Nanobody design against a Bacillus fibronectin type III domain-containing protein

The target was a fibronectin type III domain-containing protein from Bacillus, possibly a single domain of it.

Target sequence: MVHPAHLLPSAPQNLAYTATVDSVTVTWDPVDGATSYNVYRGVDKVFSETVTTPTYTATGLSADTQLTINVTAVNAAGESPMSEIVTRTAAS

Starting nanobody, numbered sequentially along the chain: DVQLQASGGGSVQAGGSLRLSCVASQNIDDLLQMGWYRQVPGSQRERVALIIKDITSIAGSVEGRFTISRDNAKNSIYLQMNNLKPEDSAVYYCRALGDRAYWGQGTQVTVSS

The predicted pose of the binder on its target:
């Protein structure tokens, strides 16, 4: 079957991260058809940044501190559902 | 396309060590992430270790026993597995994230008690 040209993108999959004492870097699998990704921070899911590669780094964080990150994929039709990862910086 | 060749698996007694290698067909500096996963039949693949540039993440179940490293000159990553336990027995897969996700063919690790 032919998919409509207007389909929303799939939500990003396979979110993973690494951490230092003051930063976290999240990666996800590229989403077919996505032109960009939106990143939201915290439990309140506040918009942080739009990126064009499937990675995001938050810096300036306190040690041993939790940061929830949600990511969406974006194409011409709109924005996908969120995919969530809970991160934690390394202990000092 | 990125091709990944994993090796170094084998049989070992509990308490022993193994070192897995994964060679990529392109410069690993151009990849966003590399890592190791493992799978026992009937279960989902479990993430074991990741490396992004020089920063690593190790799964809690193997923390203190496994380490991941990379050698850019050889386009390779490694998984050093120490103090192996029977529950570490699995097929170990190398994964790279570039323009998409790429998987190696896997290498069997069998730990006998």
């Amino acid at each position: 079957m032919v998919h409509p040209a207007h389909l929303l993108p799939s939500a990003p999959q396979n979110l993973a991260y690494t951490a230092t004492v003051d930063s976290v870097t999240v990666t996800w699998d590229p989403v077919d058809g996505a032109t960009s990704y939106n990143v939201y921070r915290g439990v309140d899911k506040v918009f942080s940044e739009t990126v064009t590669t499937p990675t995001y780094t938050a810096t300036g964080l306190s040690a041993d501190t939790q940061l929830t990150i949600n990511v969406t994929a974006v194409n011409a039709a709109g924005e996908s559902p969120m995919s969530e990862i809970v991160t934690r910086t390394a202990a000092s | 396309d990125v091709q990944l060749q994993a090796s170094g698996g084998g049989s070992v007694q509990a308490g022993g060590s193994l070192r897995l290698s994964c060679v990529a067909s392109q410069n690993i500096d151009d990849l966003l992430q590399m890592g190791w996963y493992r799978q026992v039949p009937g279960s989902q693949r479990e993430r074991v270790a990741l490396i992004i540039k020089d920063i690593t993440s190790i799964a809690g179940s193997v923390e203190g026993r496994f380490t991941i490293s990379r050698d850019n000159a050889k386009n390779s990553i490694y998984l050093q597995m120490n103090n192996l336990k029977p529950e570490d027995s699995a097929v170990y897969y190398c994964r790279a994230l570039g323009d998409r996700a790429y998987w190696g063919q896997g290498t069997q690790v069998t730990v006998s008690s």

All structures and binding effects described here were computed rather than measured, and they could be mistaken.

The first variant carried K53N/T56D, both in CDR2. Binder K53 had made no consistent contact with the target, and T56 had only grazed target T18. Predicted affinity improved, and this became the running best. N53 lay lightly against target T25 and T57, while D56 still only grazed T18. The larger change was at binder I52, which gained contacts with target Y17 and T27 and a backbone hydrogen bond to T18. Replacing the long, charged lysine may have let CDR2 settle closer to the target's strands, though neither mutation was tested alone.

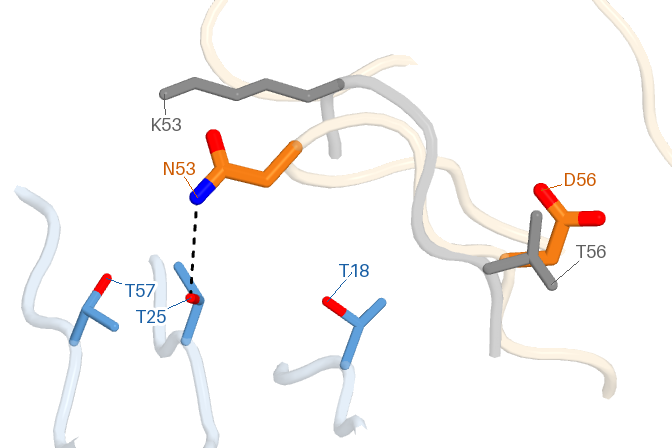
K53N/T56D near target T18, T25 and T57, with old side chains in gray, new ones in orange and target residues in blue. Here and below, any dashes link polar atoms that lie close in one sampled model; the text follows the consensus of the predictions, so the two can differ.

The next variant combined L50N in CDR2 with G98A in CDR3. In the running best, binder L50 brushed target A16 and G98 brushed target P30. The variant showed far poorer predicted binding and was dropped. Both new residues kept those faint contacts and binder N53 moved against target T25, but the hydrogen bond from binder Q33 to target T27 disappeared. A polar asparagine may have been a poor substitute for leucine beside the methyl group of A16, or the alanine may have shifted CDR3.

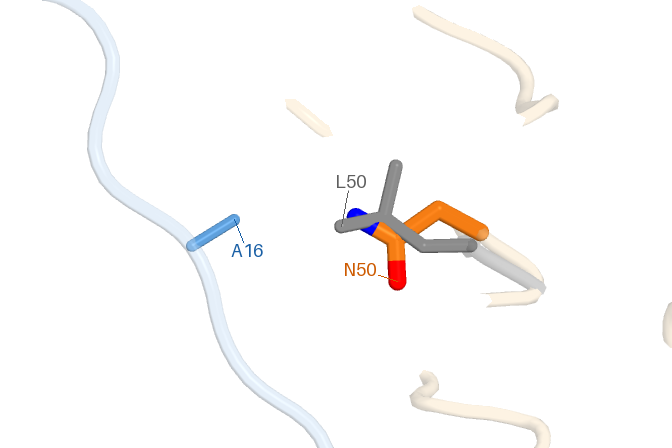
L50N beside target A16.

D99N/R100N replaced adjacent charged residues in CDR3, each of which had been only just in reach of target P30. The modelled interaction gained strength over the running best, and both mutations were carried forward. The asparagines remained peripheral, with the same slight contact to P30, while binder N53 now rested against target T25. That contact had also appeared in the much weaker L50N/G98A variant, so it was no guarantee of improvement. Neutral side chains may have suited the area around the proline, but the contacts did not establish a cause.

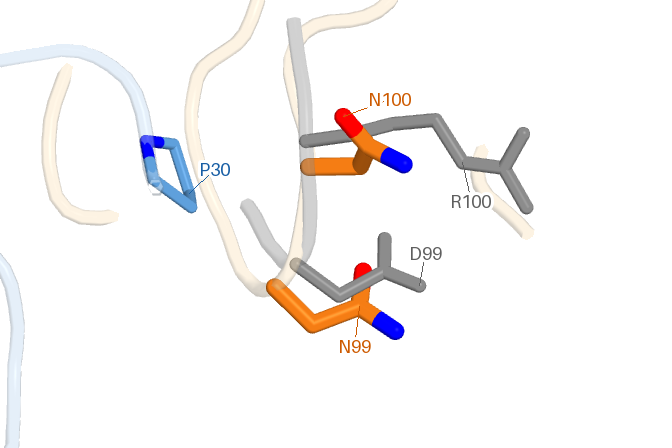
D99N/R100N near target P30.

D56Y/R95L changed one residue in CDR2 and one in CDR3. Binder D56 had skimmed target T18, and R95 had formed a salt bridge with target D29. Predicted affinity was severely compromised, and the running best stood. The variant could not be placed reliably on the target, so there were no new contacts to interpret. Leucine cannot pair with a carboxylate, which made loss of the salt bridge the likeliest explanation, although the bulky tyrosine could have contributed.

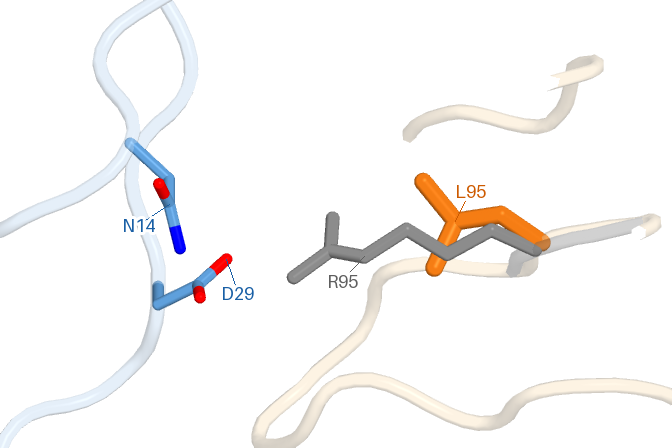
R95L near target N14 and D29, with the variant superimposed on the earlier design's pose.

G98D/A101V lay entirely within CDR3, where binder G98 had been in marginal contact with target P30 and A101 with target D29. The variant showed better predicted binding and became the running best. V101 sat against both D29 and P30, while D98 only brushed target P30 and P54. In the binder's framework, Y37 and R47 each gained a hydrogen bond to target N14. The branched valine plausibly filled space that alanine had left beside the proline, and a small adjustment of the pose may have brought the framework into play. The pair shared the credit, since neither was isolated.

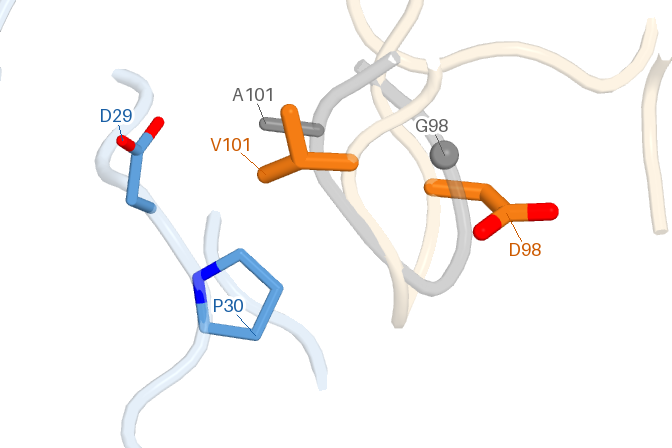
G98D/A101V with target D29 and P30.

Q33R/L97Y put larger side chains into CDR1 and CDR3. Binder Q33 had hydrogen bonded to target T27, and L97 had nestled against T27 and P30. The modelled interaction lost much of its strength against the running best, and the variant was set aside. No dependable binding orientation emerged. Both original residues had met the same threonine, so a long, charged arginine and a rigid aromatic ring may have crowded a spot that glutamine and leucine fitted closely.

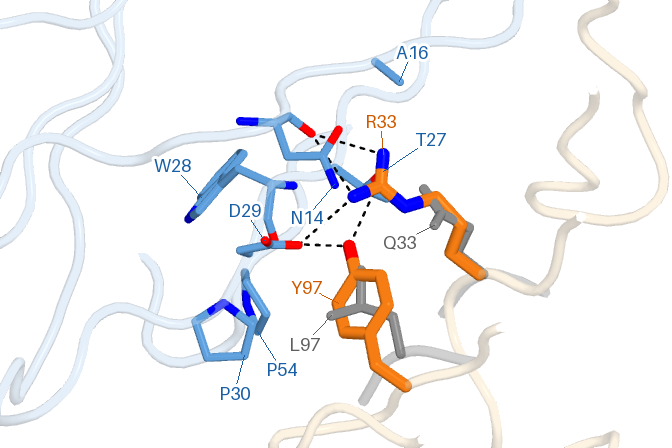
Q33R/L97Y with target N14, A16, T27, W28, D29, P30 and P54.

D56E/L97F lengthened the CDR2 acid that skimmed target T18 and replaced the CDR3 leucine lying against target T27 and P30. Predicted affinity fell sharply, and neither mutation was kept. E56 stayed marginal. F97 retained the leucine's partners and also reached target P54, but binder Y37 and R47 lost their hydrogen bonds to target N14, and R47 came away from A16. The ring may have levered the framework off the target. That reading also fitted the variant containing L97Y, although both aromatic substitutions came with another mutation.

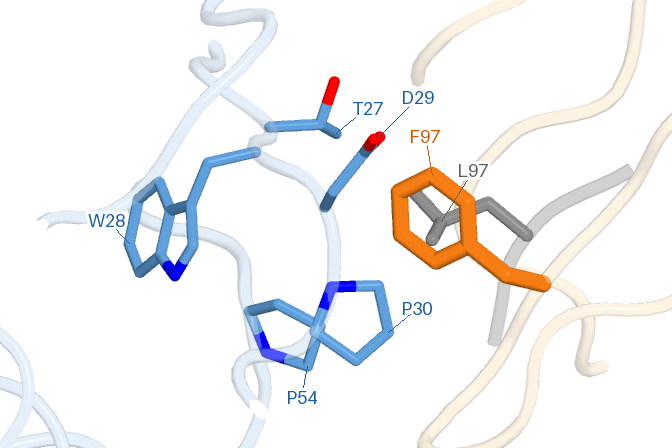
L97F with target T27, W28, D29, P30 and P54.

I52F/D98F introduced phenylalanine into both CDR2 and CDR3. Binder I52 had lain across target A16, Y17, T18, T25 and T27, with its backbone hydrogen bonded to T18, while D98 had brushed P30 and P54. The variant showed poorer predicted binding and was not carried forward. F52 reached the same residues but lacked the backbone hydrogen bond, and F98 only grazed P54. Binder I55 also lost target T20, and V101 lost P30. The larger rings probably held the loops slightly away from the surface, offsetting any benefit from extra hydrophobic area.

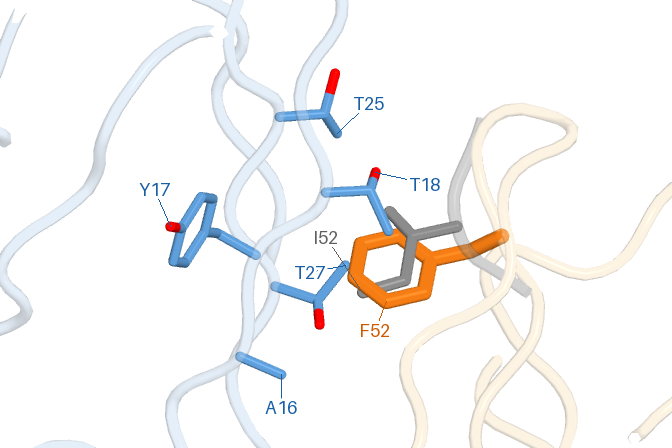
I52F over target A16, Y17, T18, T25 and T27.

M34I/D56T altered CDR1 and restored the starting threonine in CDR2. Binder M34 had no regular contact with the target, and D56 had only its light contact with T18. The modelled interaction kept roughly the strength of the running best, which stayed in place. I34 remained out of contact, and T56 met T18 as faintly as the aspartate had. The negative charge at binder position 56 therefore seemed dispensable, which pointed indirectly to K53N as the more useful part of K53N/T56D.

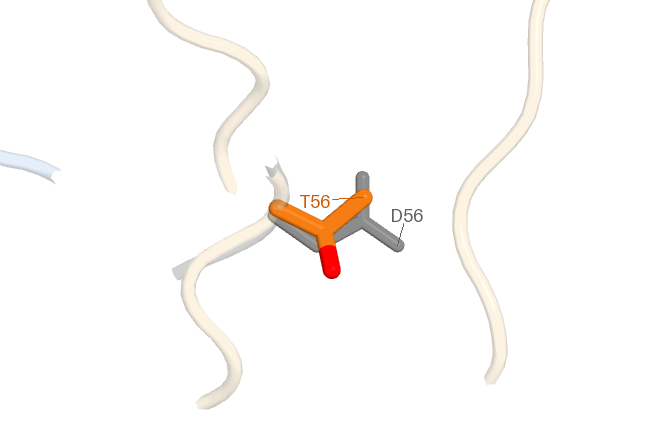
D56T, with no target residue near enough to be drawn.

L32R/D56Y replaced the CDR1 leucine that rested on target P54 and T55, along with the aspartate near target T18. Predicted affinity was heavily compromised, and the variant was discarded. R32 kept the leucine's partners and added target T53, and Y56 still made little contact with T18, so the contacts did not explain the drop. Holding a charge against an uncharged proline and threonine patch may have been costly. However, D56Y had now appeared in two much weaker variants and could not be cleared.

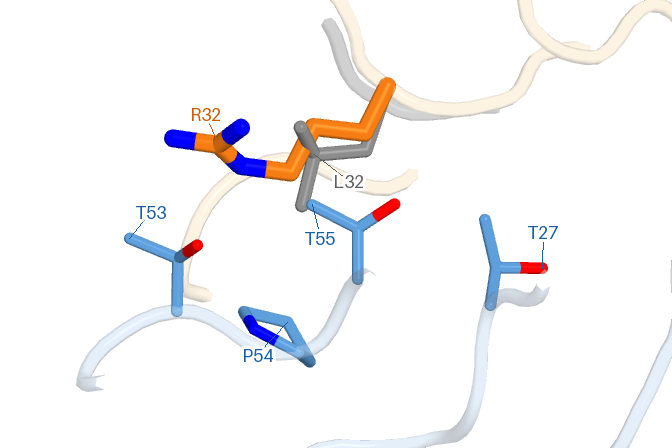
L32R with target T27, T53, P54 and T55.

D29L/I55L changed the binder's own D29, a CDR1 residue with no lasting target contact, and CDR2 I55, which lay against target T18 and T20. The variant showed essentially unchanged predicted binding and did not replace the running best. Binder L29 stayed away from the target. L55 kept T18 and exchanged T20 for A19, while binder L97 lost its contact with target T27. This end of the site appeared to accept either aliphatic shape.

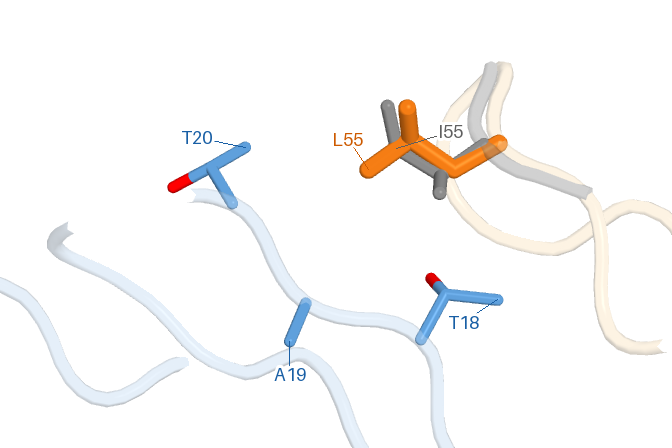
I55L with target T18, A19 and T20.

I55L/D56T again replaced the isoleucine against target T18 and T20, this time together with the neighbouring aspartate that skimmed T18. The modelled interaction held about the same strength, and the running best was retained. L55 again met T18 and A19, T56 stayed peripheral, and binder L97 again lost target T27. Seeing the same rearrangement with a different partner mutation suggested that I55L caused it, at little net cost.

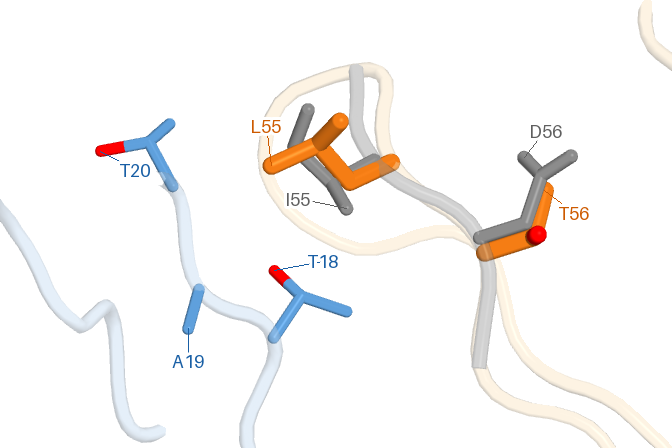
I55L/D56T with target T18, A19 and T20.

D54G/D56T removed both acidic side chains from this stretch of CDR2. Binder D54 had not engaged the target, and D56 had been at the fringe of target T18. Predicted affinity was largely unaltered, so the mutations were not adopted. G54 made no stable contact, and T56 kept the faint one with T18. Neither the charges nor the added flexibility of glycine seemed to matter much here.

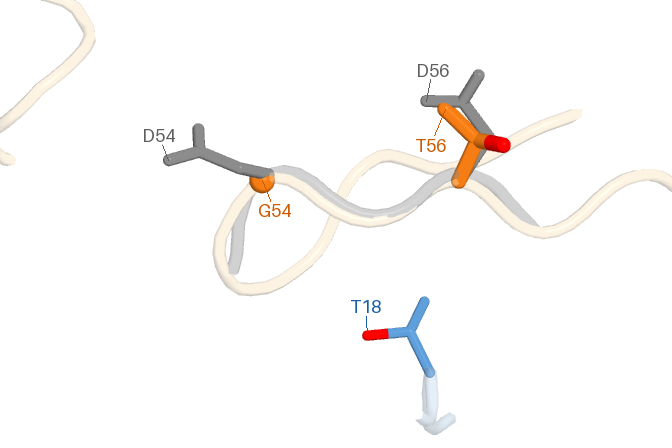
D54G/D56T near target T18.

D29L/S57N paired the mutation of non-contacting binder D29 with one at CDR2 S57, which had lightly met target Y17 and T18. The variant showed about the same predicted binding, leaving the running best as it was. L29 again made no contact. N57 formed a hydrogen bond to the backbone of target Y17, but binder I55 lost target T20. The longer amide could evidently reach the strand's backbone, and the lost packing, or the cost of displacing water, may have cancelled the gain.

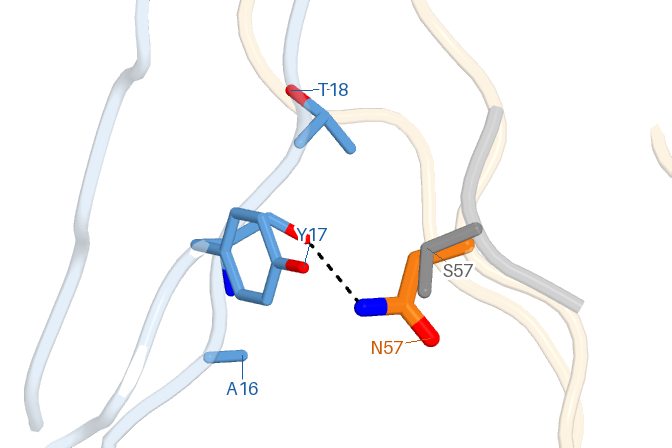
S57N with target A16, Y17 and T18.

S57N/N99S exchanged the serine near target Y17 and T18 and shortened CDR3 N99, which had loosely bordered target P30, T52, T53 and P54. The modelled interaction stayed about as strong as that of the running best, and neither mutation was kept. N57 repeated its hydrogen bond to the Y17 backbone, and binder I55 again lost T20. S99 retained only slight contact with P30, suggesting that the asparagine's other glancing contacts had been worth little.

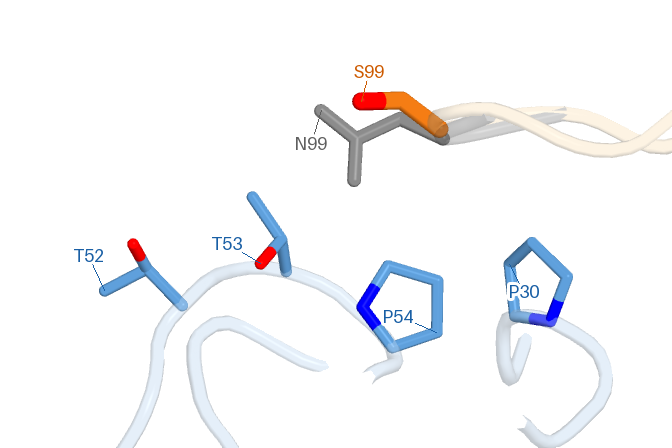
N99S near target P30, T52, T53 and P54.

I52K/R95K put lysine in place of the CDR2 isoleucine spanning target A16, Y17, T18, T25 and T27, and of the CDR3 arginine paired with target D29. Predicted affinity was greatly compromised, and the variant was dropped. It had no trustworthy placement on the target. K52 would have brought a charge onto an uncharged patch, and K95, though still positive, may not have reproduced the reach and hydrogen bonding of arginine. Either could have been responsible.

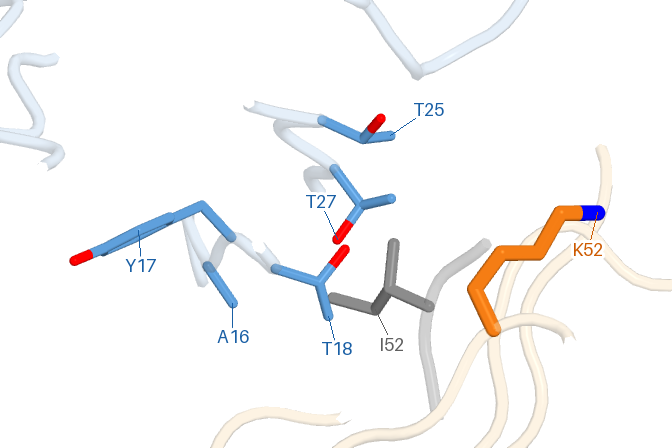
I52K with target A16, Y17, T18, T25 and T27.

The best design overall was the one reached with G98D/A101V, carrying K53N/T56D/G98D/D99N/R100N/A101V relative to the start. It was predicted to bind far better than the starting nanobody, and its interface was modelled with confidence.

Final sequence: DVQLQASGGGSVQAGGSLRLSCVASQNIDDLLQMGWYRQVPGSQRERVALIINDIDSIAGSVEGRFTISRDNAKNSIYLQMNNLKPEDSAVYYCRALDNNVYWGQGTQVTVSS

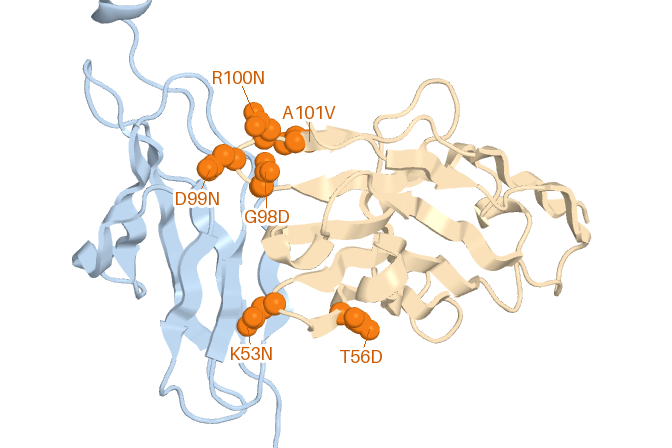
The final complex, with the target in pale blue, the binder in pale orange and side chains that differ from the start as orange spheres.

Taken together, the predictions favored aliphatic side chains on this target's threonine-rich strands and nearby prolines. Binder I52 covered target A16, Y17, T18, T25 and T27 while hydrogen bonding to T18 through its backbone. Binder L97 and V101 met the target's T27 to P30 stretch, L32 covered P54 and T55, and isoleucine or leucine served at position 55 beside target T18. The favored polar pairings were binder R95 with target D29, Q33 with T27, N53 with T25, and framework Y37 and R47 with N14, with R47 also bonding to the L15 backbone and resting on A16.

The predictions tolerated the substitutions tried at binder positions 29, 34, 54, 57 and 99, and either aspartate or threonine at 56. They disfavored variants with aromatic rings at 52, 56, 97 or 98, positive charges at 32, 33 or 52, or a replacement for R95, as well as those carrying D56E or L50N/G98A. Each of those mutations came in a pair, so the individual warnings remained inferences. Overall, the predictions favored modestly sized side chains that preserved the existing hydrogen bonds and salt bridge over larger ones that reached more of the target.